# Variants of a minibinder against dynactin subunit 5

Target, dynactin subunit 5: SRMTVSLYSRLSSASGNKVSRQSVLCGSQNIVLNGKTIVMNDCIIRGDLANVRVGRHCVVKSRSVIRPPFKKFSKGVAFFPLHIGDHVFIEEDCVVNAAQIGSYVHIGKNCVIGRRCVLKDCCKILDNTVLPPETVVPPFTVFSGCPGLFSGELPECTQELMIDVTKSYYQKFLPLTQV

Starting binder: GLRRMIRNQLKNFKRFAKIIKDDAADLREFLKDAEIVYNSEIEDAPEEDKEFIRERKQEFRDYVEKLIREAEQ

Here is the predicted structure of the unmutated complex.
């Protein structure tokens, strides 16, 4: 009867979000999850740096760090809000320092998304990819490697596939204490 | 297994630290983030793997502190 029954869904139960209590949401008042989004164990979301918005039906797998980027100017530092669209699947152990990630995006395991990168809709980042700062990933492309470079194209059905994958993942997701 | 996952994570954390190496303050904030992750992994790991993870945590701290010194020159 300890905290296991409440391990998830602390941010907003009306939206159907499932947020692990083992995750760290810094500045939670600046973090918006738009519904049916899963944030798994040991993720860190730094809403204290700038606003973070995550769309509907996203999956953020364990130990991934989501942190808004900044840019230094001669007289100070500006933090950029981080916006992530709908049906985005982020695998384990990623560091996401992007300015914008579109919808229907899949980011593989152990990826580094560098400062102020922009990932357009329907793109895919393969496992172990390091995107340098300010990389723009066009829609329907695959990037891979270190440094991350164009390595392929995705079919037009990518949107439908990502919707199916993220919805199926949500429907089958069973947190430790959910009955 | 677990030790390979930890090694890959360390490599990935170092790659990100190198990207932001020009800013000591950002490096310090990322070190905090990384150490939160390592501490949770240590707590959850089998006893036989805890020291391995502690060593990787220290390895990362040493790496970042070197980058911080370089950024502050």
């Amino acid at each position: 009867s300890r905290m296991t029954v409440s391990l998830y869904s602390r941010l907003s139960s009306a939206s159907g979000n499932k947020v692990s209590r083992q995750s760290v949401l810094c500045g939670s008042q600046n973090i918006v999850l738009n519904g049916k989004t899963i944030v798994m164990n040991d993720c860190i979301i730094r809403g204290d740096l700038a606003n973070v918005r995550v769309g509907r039906h996203c999956v953020v797998k364990s130990r991934s760090v989501i942190r808004p980027p900044f840019k230094k100017f001669s007289k100070g530092v500006a933090f950029f809000p981080l916006h992530i669209g709908d049906h985005v699947f982020i695998e384990e152990d990623c560091v996401v320092n992007a300015a914008q990630i579109g919808s229907y995006v899949h980011i593989g395991k152990n990826c580094v998304i560098g400062r102020r990168c922009v990932l357009k809709d329907c793109c895919k980042i393969l496992d172990n990819t390091v995107l340098p700062p300010e990389t723009v990933v066009p829609p329907f492309t695959v990037f891979s490697g270190c440094p991350g470079l164009f390595s392929g194209e995705l079919p037009e059905c990518t949107q439908e596939l990502m919707i199916d994958v993220t919805k199926s993942y949500y429907q089958k997701f069973l947190p430790l204490t959910q009955v | 297994g677990l030790r390979r996952m930890i090694r890959n994570q360390l490599k990935n954390f170092k790659r990100f630290a190198k990207i932001i190496k020009d800013d000591a303050a950002d490096l310090r904030e990322f070190l905090k983030d990384a150490e939160i992750v390592y501490n949770s992994e240590i707590e959850d790991a089998p006893e036989e793997d805890k020291e391995f993870i502690r060593e990787r945590k220290q390895e990362f701290r040493d790496y970042v502190e070197k980058l911080i010194r370089e950024a502050e020159q």

All structures and outcomes here are computed predictions that have not been checked by experiment.

## Both helices and the connecting loop

Binder Lys11, in helix 1, has no lasting contact with the target. Can I order K11R without worrying about losing binding?

Prediction: Yes, binding should improve. Arg11 forms a hydrogen bond to target Asn128, probably because its guanidinium group reaches farther and offers more donors than lysine's amine. This mutant becomes the parent, the design on which further swaps are made.

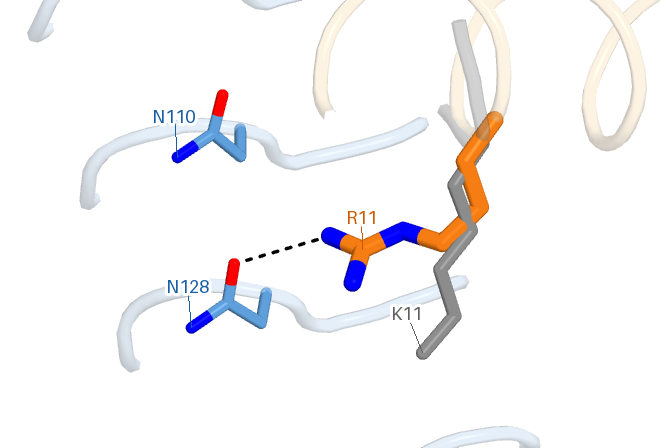
K11R beside target Asn110 and Asn128, with the old side chain gray, the new one orange and target residues blue. Dashes in these pictures mark polar contacts in a single prediction; only those that persist from model to model count as bonds in the text.

Binder Ile36, in helix 2, rests against target Ile44. Is I36V an upgrade over the parent?

Prediction: No, it is a large downgrade. Val36 makes no steady contact, and the binder shifts, separating its Met5, Asn12 and Ile19 from their packing partners, target Arg63, Asn110 and Pro133. Isoleucine's extra carbon seems to help seat the whole binder.

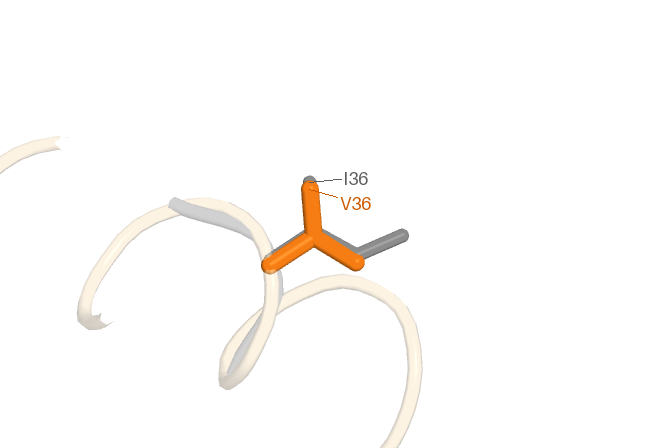
I36V, with the old binder laid onto the new pose and no target residue near enough to draw.

In the binder's loop, Asp23 touches target Phe70 and forms a salt bridge with target Lys72. In helix 2, Asp33 lies against target Val65 and pairs with target Arg46 and Arg67. How does a mutant with D23S and D33E bind compared with the parent?

Prediction: It binds more weakly, in a different pose. Ser23 has no stable partner, while Glu33 meets target Phe80 and pairs with target Lys71. Losing the original salt bridges is a plausible cause, though this mutant cannot separate the two swaps.

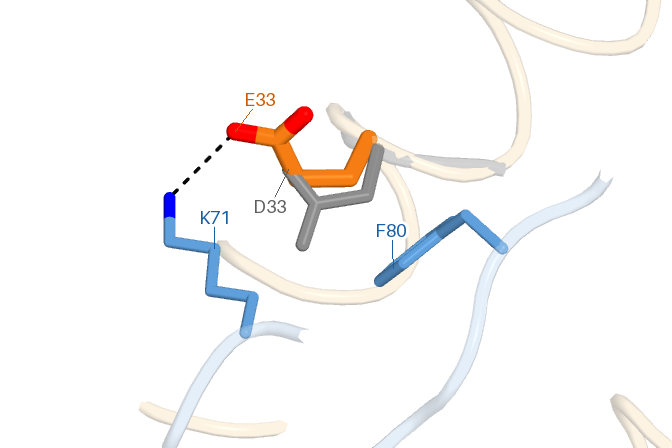
D33E with target Lys71 and Phe80, the old binder laid onto the new pose.

Binder Gly1 makes no steady contact, whereas Asp33 bridges target Arg46 and Arg67. Does binding drop when G1S accompanies D33E?

Prediction: Yes, it drops. The pose changes again, with Glu33 beside target Lys71 and Phe80. The recurring arrangement casts suspicion on the shared swap, D33E.

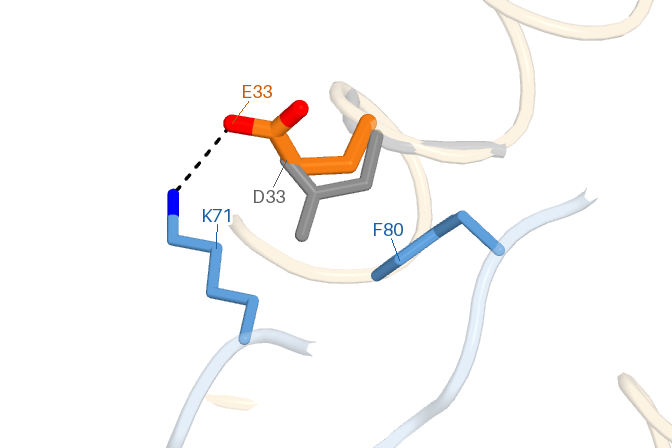
D33E in this mutant, with target Lys71 and Phe80 and the old binder overlaid on the new pose.

## Along helix 1

Binder Lys18 has no regular partner on the target. Could K18Q boost affinity?

Prediction: Yes, it likely boosts binding. Gln18 has no regular partner either, so the contacts do not explain the gain. The parent now carries K11R and K18Q.

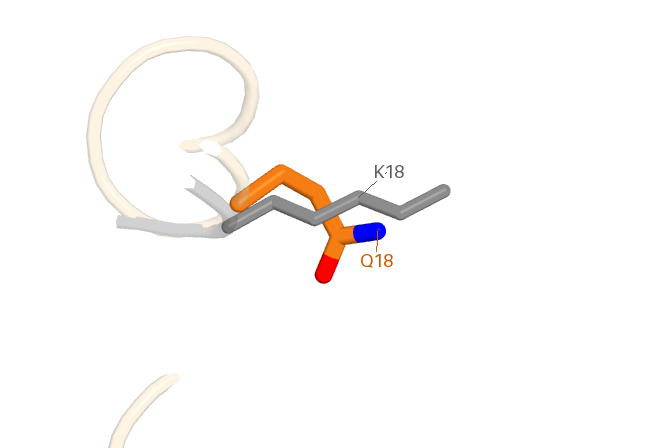
K18Q, with no target residue close enough to be shown.

Binder Arg11 donates a hydrogen bond to target Asn128. Can I order R11L without risking binding?

Prediction: No, binding likely drops sharply. Leu11 keeps no contact with the target. Its shorter, nonpolar side chain cannot supply the hydrogen bond, and it also lacks the positive charge that lysine and arginine share, which may add to the cost.

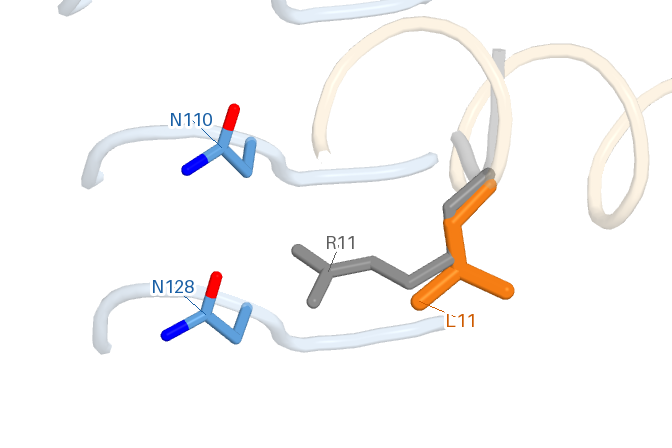
R11L near target Asn110 and Asn128.

Binder Ile20 leans on target Arg115 and shares a backbone hydrogen bond with it. Is I20E an upgrade for binding?

Prediction: No, it is a steep downgrade. Glu20 gains a salt bridge to target Arg115, but the pose shifts and binder Asp22 and Asp26 lose theirs to the same arginine. The added acid probably competes for a charge that was already well paired.

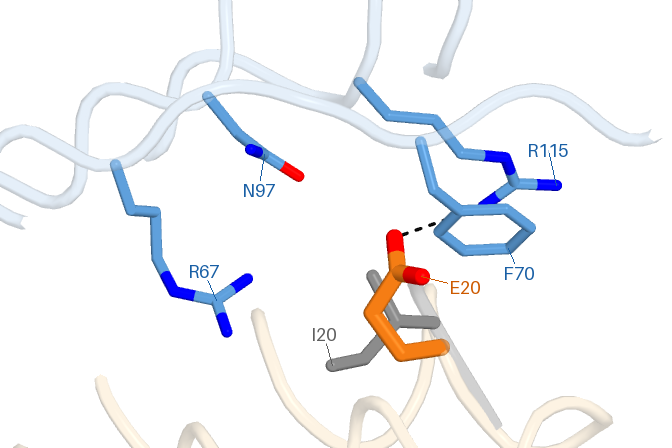
I20E among target Arg67, Phe70, Asn97 and Arg115.

## Along helix 2

Binder Asp26 pairs with target Arg67 and Arg115 and touches target Phe70, while binder Phe30 covers target Arg67 and Val95. How does a mutant with D26E and F30E compare with the parent?

Prediction: It binds far more weakly. The model cannot place it reliably, so its contacts are unknown. Putting a charge against a nonpolar patch could be costly, as could lengthening a well-placed acid, but neither swap is tested alone.

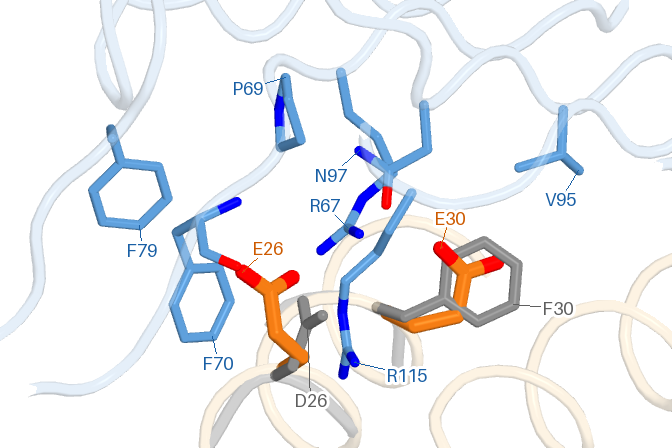
D26E and F30E laid onto the parent's pose, with target residues including Arg67, Phe70, Val95 and Arg115.

Binder Asp44 sits near another negative charge, target Asp42. Does binding drop with D44T?

Prediction: No, it holds about steady. Thr44 removes the like-charge pairing and only grazes target Gln22, which suggests that the repulsion costs little. The parent keeps Asp44.

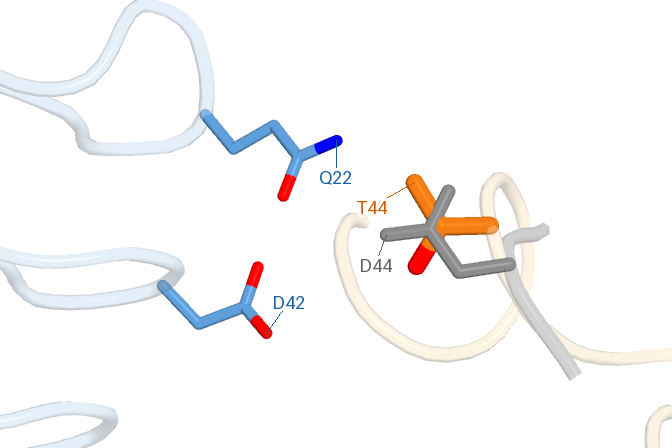
D44T beside target Gln22 and Asp42.

## Around target Val130, Pro133 and Asp42

Binder Arg15, in helix 1, lies against target Val130. Could R15Y strengthen binding?

Prediction: No, it likely reduces binding greatly. Tyr15 still touches target Val130, but binder Arg11 loses its hydrogen bond to target Asn128. A broad, rigid ring may fit poorly here, though the contacts do not fully explain so large a loss.

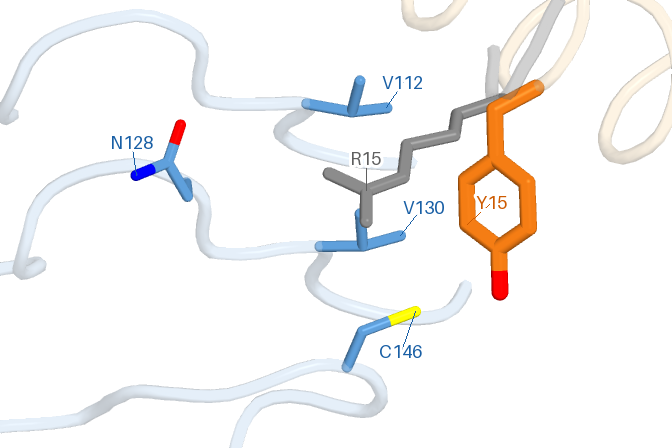
R15Y with target Val112, Asn128, Val130 and Cys146.

One helical turn along, binder Ile19 nestles against target Gly114 and Pro133. Can I order I19R and expect to keep binding?

Prediction: No, binding likely falls. Arg19 reaches instead for the backbone of target Asn110 and Asn128, and the pose shifts. Despite new contacts elsewhere, binder Arg11 and Asn12 lose their hydrogen bonds to those target residues. The long polar side chain appears to displace its own neighbors.

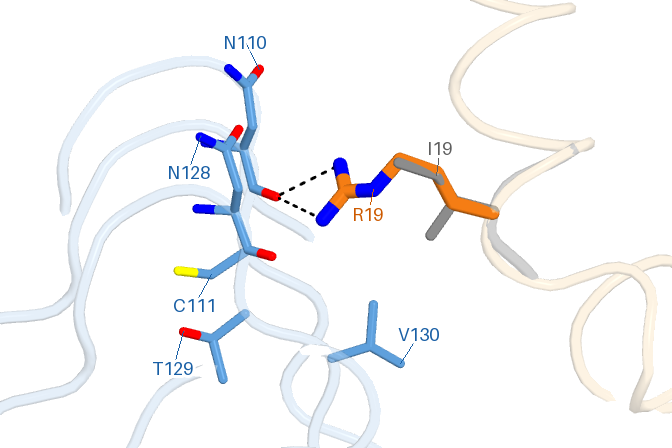
I19R with target residues including Asn110, Asn128 and Val130, the old binder laid onto the new pose.

Binder Arg15 contacts target Val130, and binder Asp44 lies near target Asp42. Is R15I together with D44E an upgrade?

Prediction: No, it is a sideways move, and the parent stays. Ile15 keeps the contact with target Val130. Glu44 gains a hydrogen bond to target Gln22 while remaining near target Asp42, and binder Arg11 loses its bond to target Asn128. The effects may cancel, or losing that bond may be only part of the trouble with R15Y.

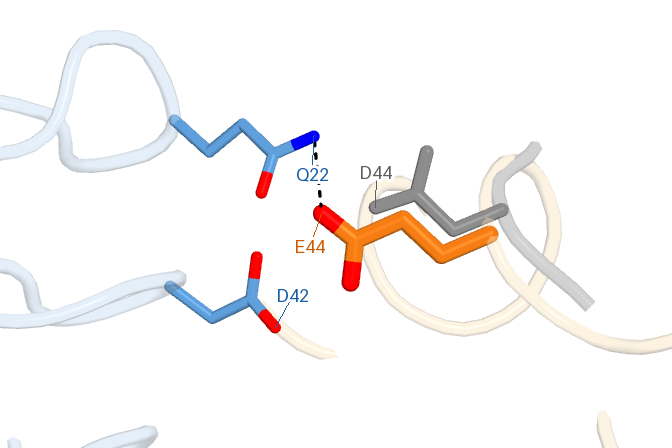
D44E next to target Gln22 and Asp42.

Binder Ile19 spans target Gly114 and Pro133. How does the I19V mutant bind relative to the parent?

Prediction: It binds more weakly. Val19 retains only target Pro133. Binder Asn12 loses its hydrogen bond to the backbone of target Asn110, although binder Arg15 gains one to that of target Asn128. Taken with I19R, this suggests the site favors a nonpolar side chain with isoleucine's reach.

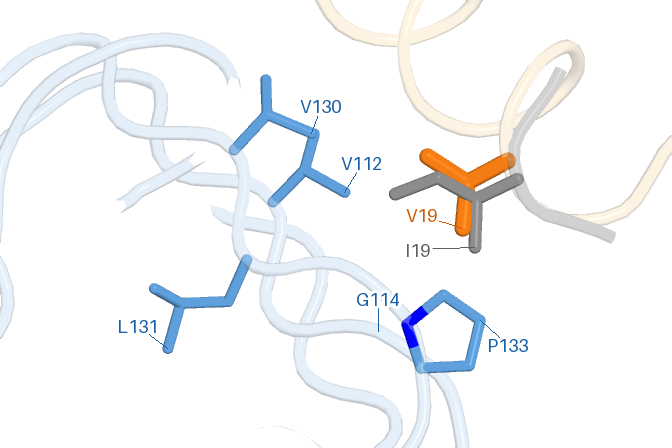
I19V among target Val112, Gly114, Val130, Leu131 and Pro133.

## Helix 2 against target Asp42, Ile44 and Arg46

Binder Val37 touches target Ile44, and binder Ser40 forms a hydrogen bond to target Asp42. Does binding drop with V37A and S40L together?

Prediction: No, it climbs. Ala37 only brushes target Ile44, Leu40 settles against target Asp42, and binder Glu29 gains contact with target Leu49. The smaller residue may make room for the larger one a turn away, but neither swap can be credited alone. Both join the parent.

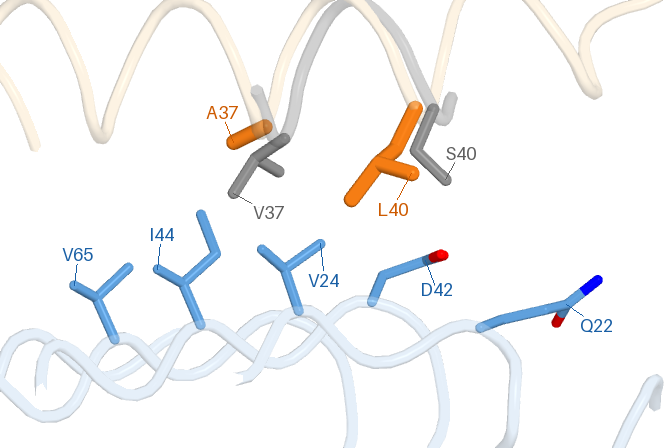
V37A and S40L with target Gln22, Val24, Asp42, Ile44 and Val65.

In this parent, binder Asp33 still rests on target Val65 and pairs with target Arg46 and Arg67. Could D33E alone boost affinity?

Prediction: No, it likely weakens binding severely. The binder again adopts a different pose, with Glu33 against target Phe80 and paired with target Lys71. Since the charge is unchanged, the extra methylene probably spoils the fit between the target's arginines. Asp33 stays.

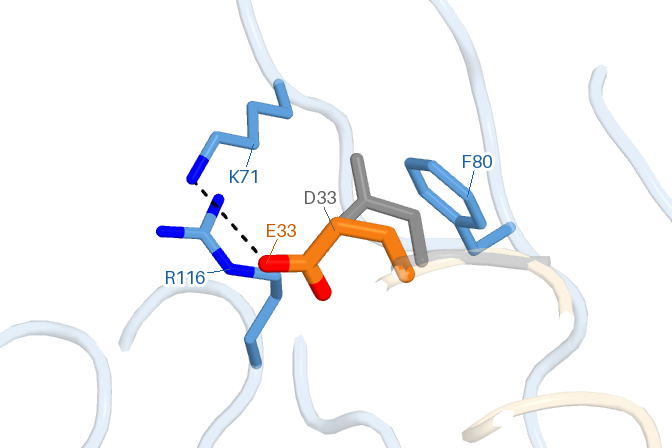
D33E with target Lys71, Phe80 and Arg116, the old binder laid onto the new pose.

## The whole interface

The best design in the series carries K11R, K18Q, V37A and S40L. It has a confidently modelled interface and is predicted to bind far better than the starting binder.

Final binder: GLRRMIRNQLRNFKRFAQIIKDDAADLREFLKDAEIAYNLEIEDAPEEDKEFIRERKQEFRDYVEKLIREAEQ

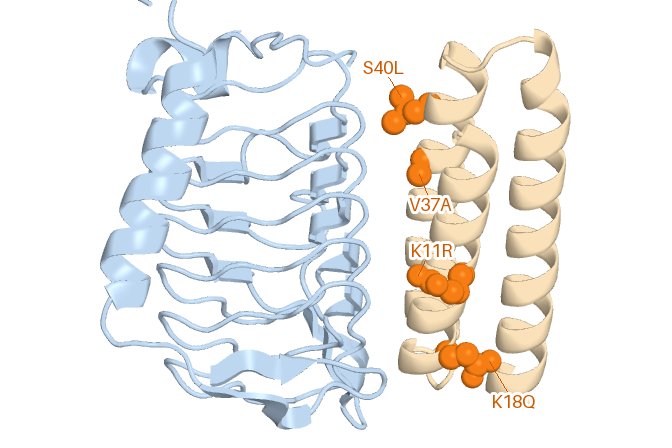
The final complex, with the target pale blue, the binder pale orange and side chains that differ from the start as orange spheres.

What does this target want from a binder?

The predictions favor a nonpolar core bordered by precisely placed acids. Binder Phe13, Phe16 and Phe30 gather around target Val95, though none is varied alone. Isoleucine suits binder positions 19, 20 and 36, facing target Pro133, Arg115 and Ile44 respectively. Binder Asp22, Asp23, Asp26, Glu29 and Asp33 meet the target's basic patch of Arg46, Arg67, Lys72 and Arg115, with the clearest case for a short acid at position 33. Toward the binder's edges, the model prefers Arg11 for its hydrogen bond, Ala37 and Leu40 as a pair, and Gln18 for no evident reason, while position 44 appears tolerant.

The predictions argue against trimming binder Ile19 or Ile36 to valine, lengthening Asp33, putting charges at positions 19 or 20, or combining D26E with F30E. They also disfavor leucine at position 11 and tyrosine at position 15. A new salt bridge or hydrogen bond is unlikely to help when it displaces those already holding the binder in place.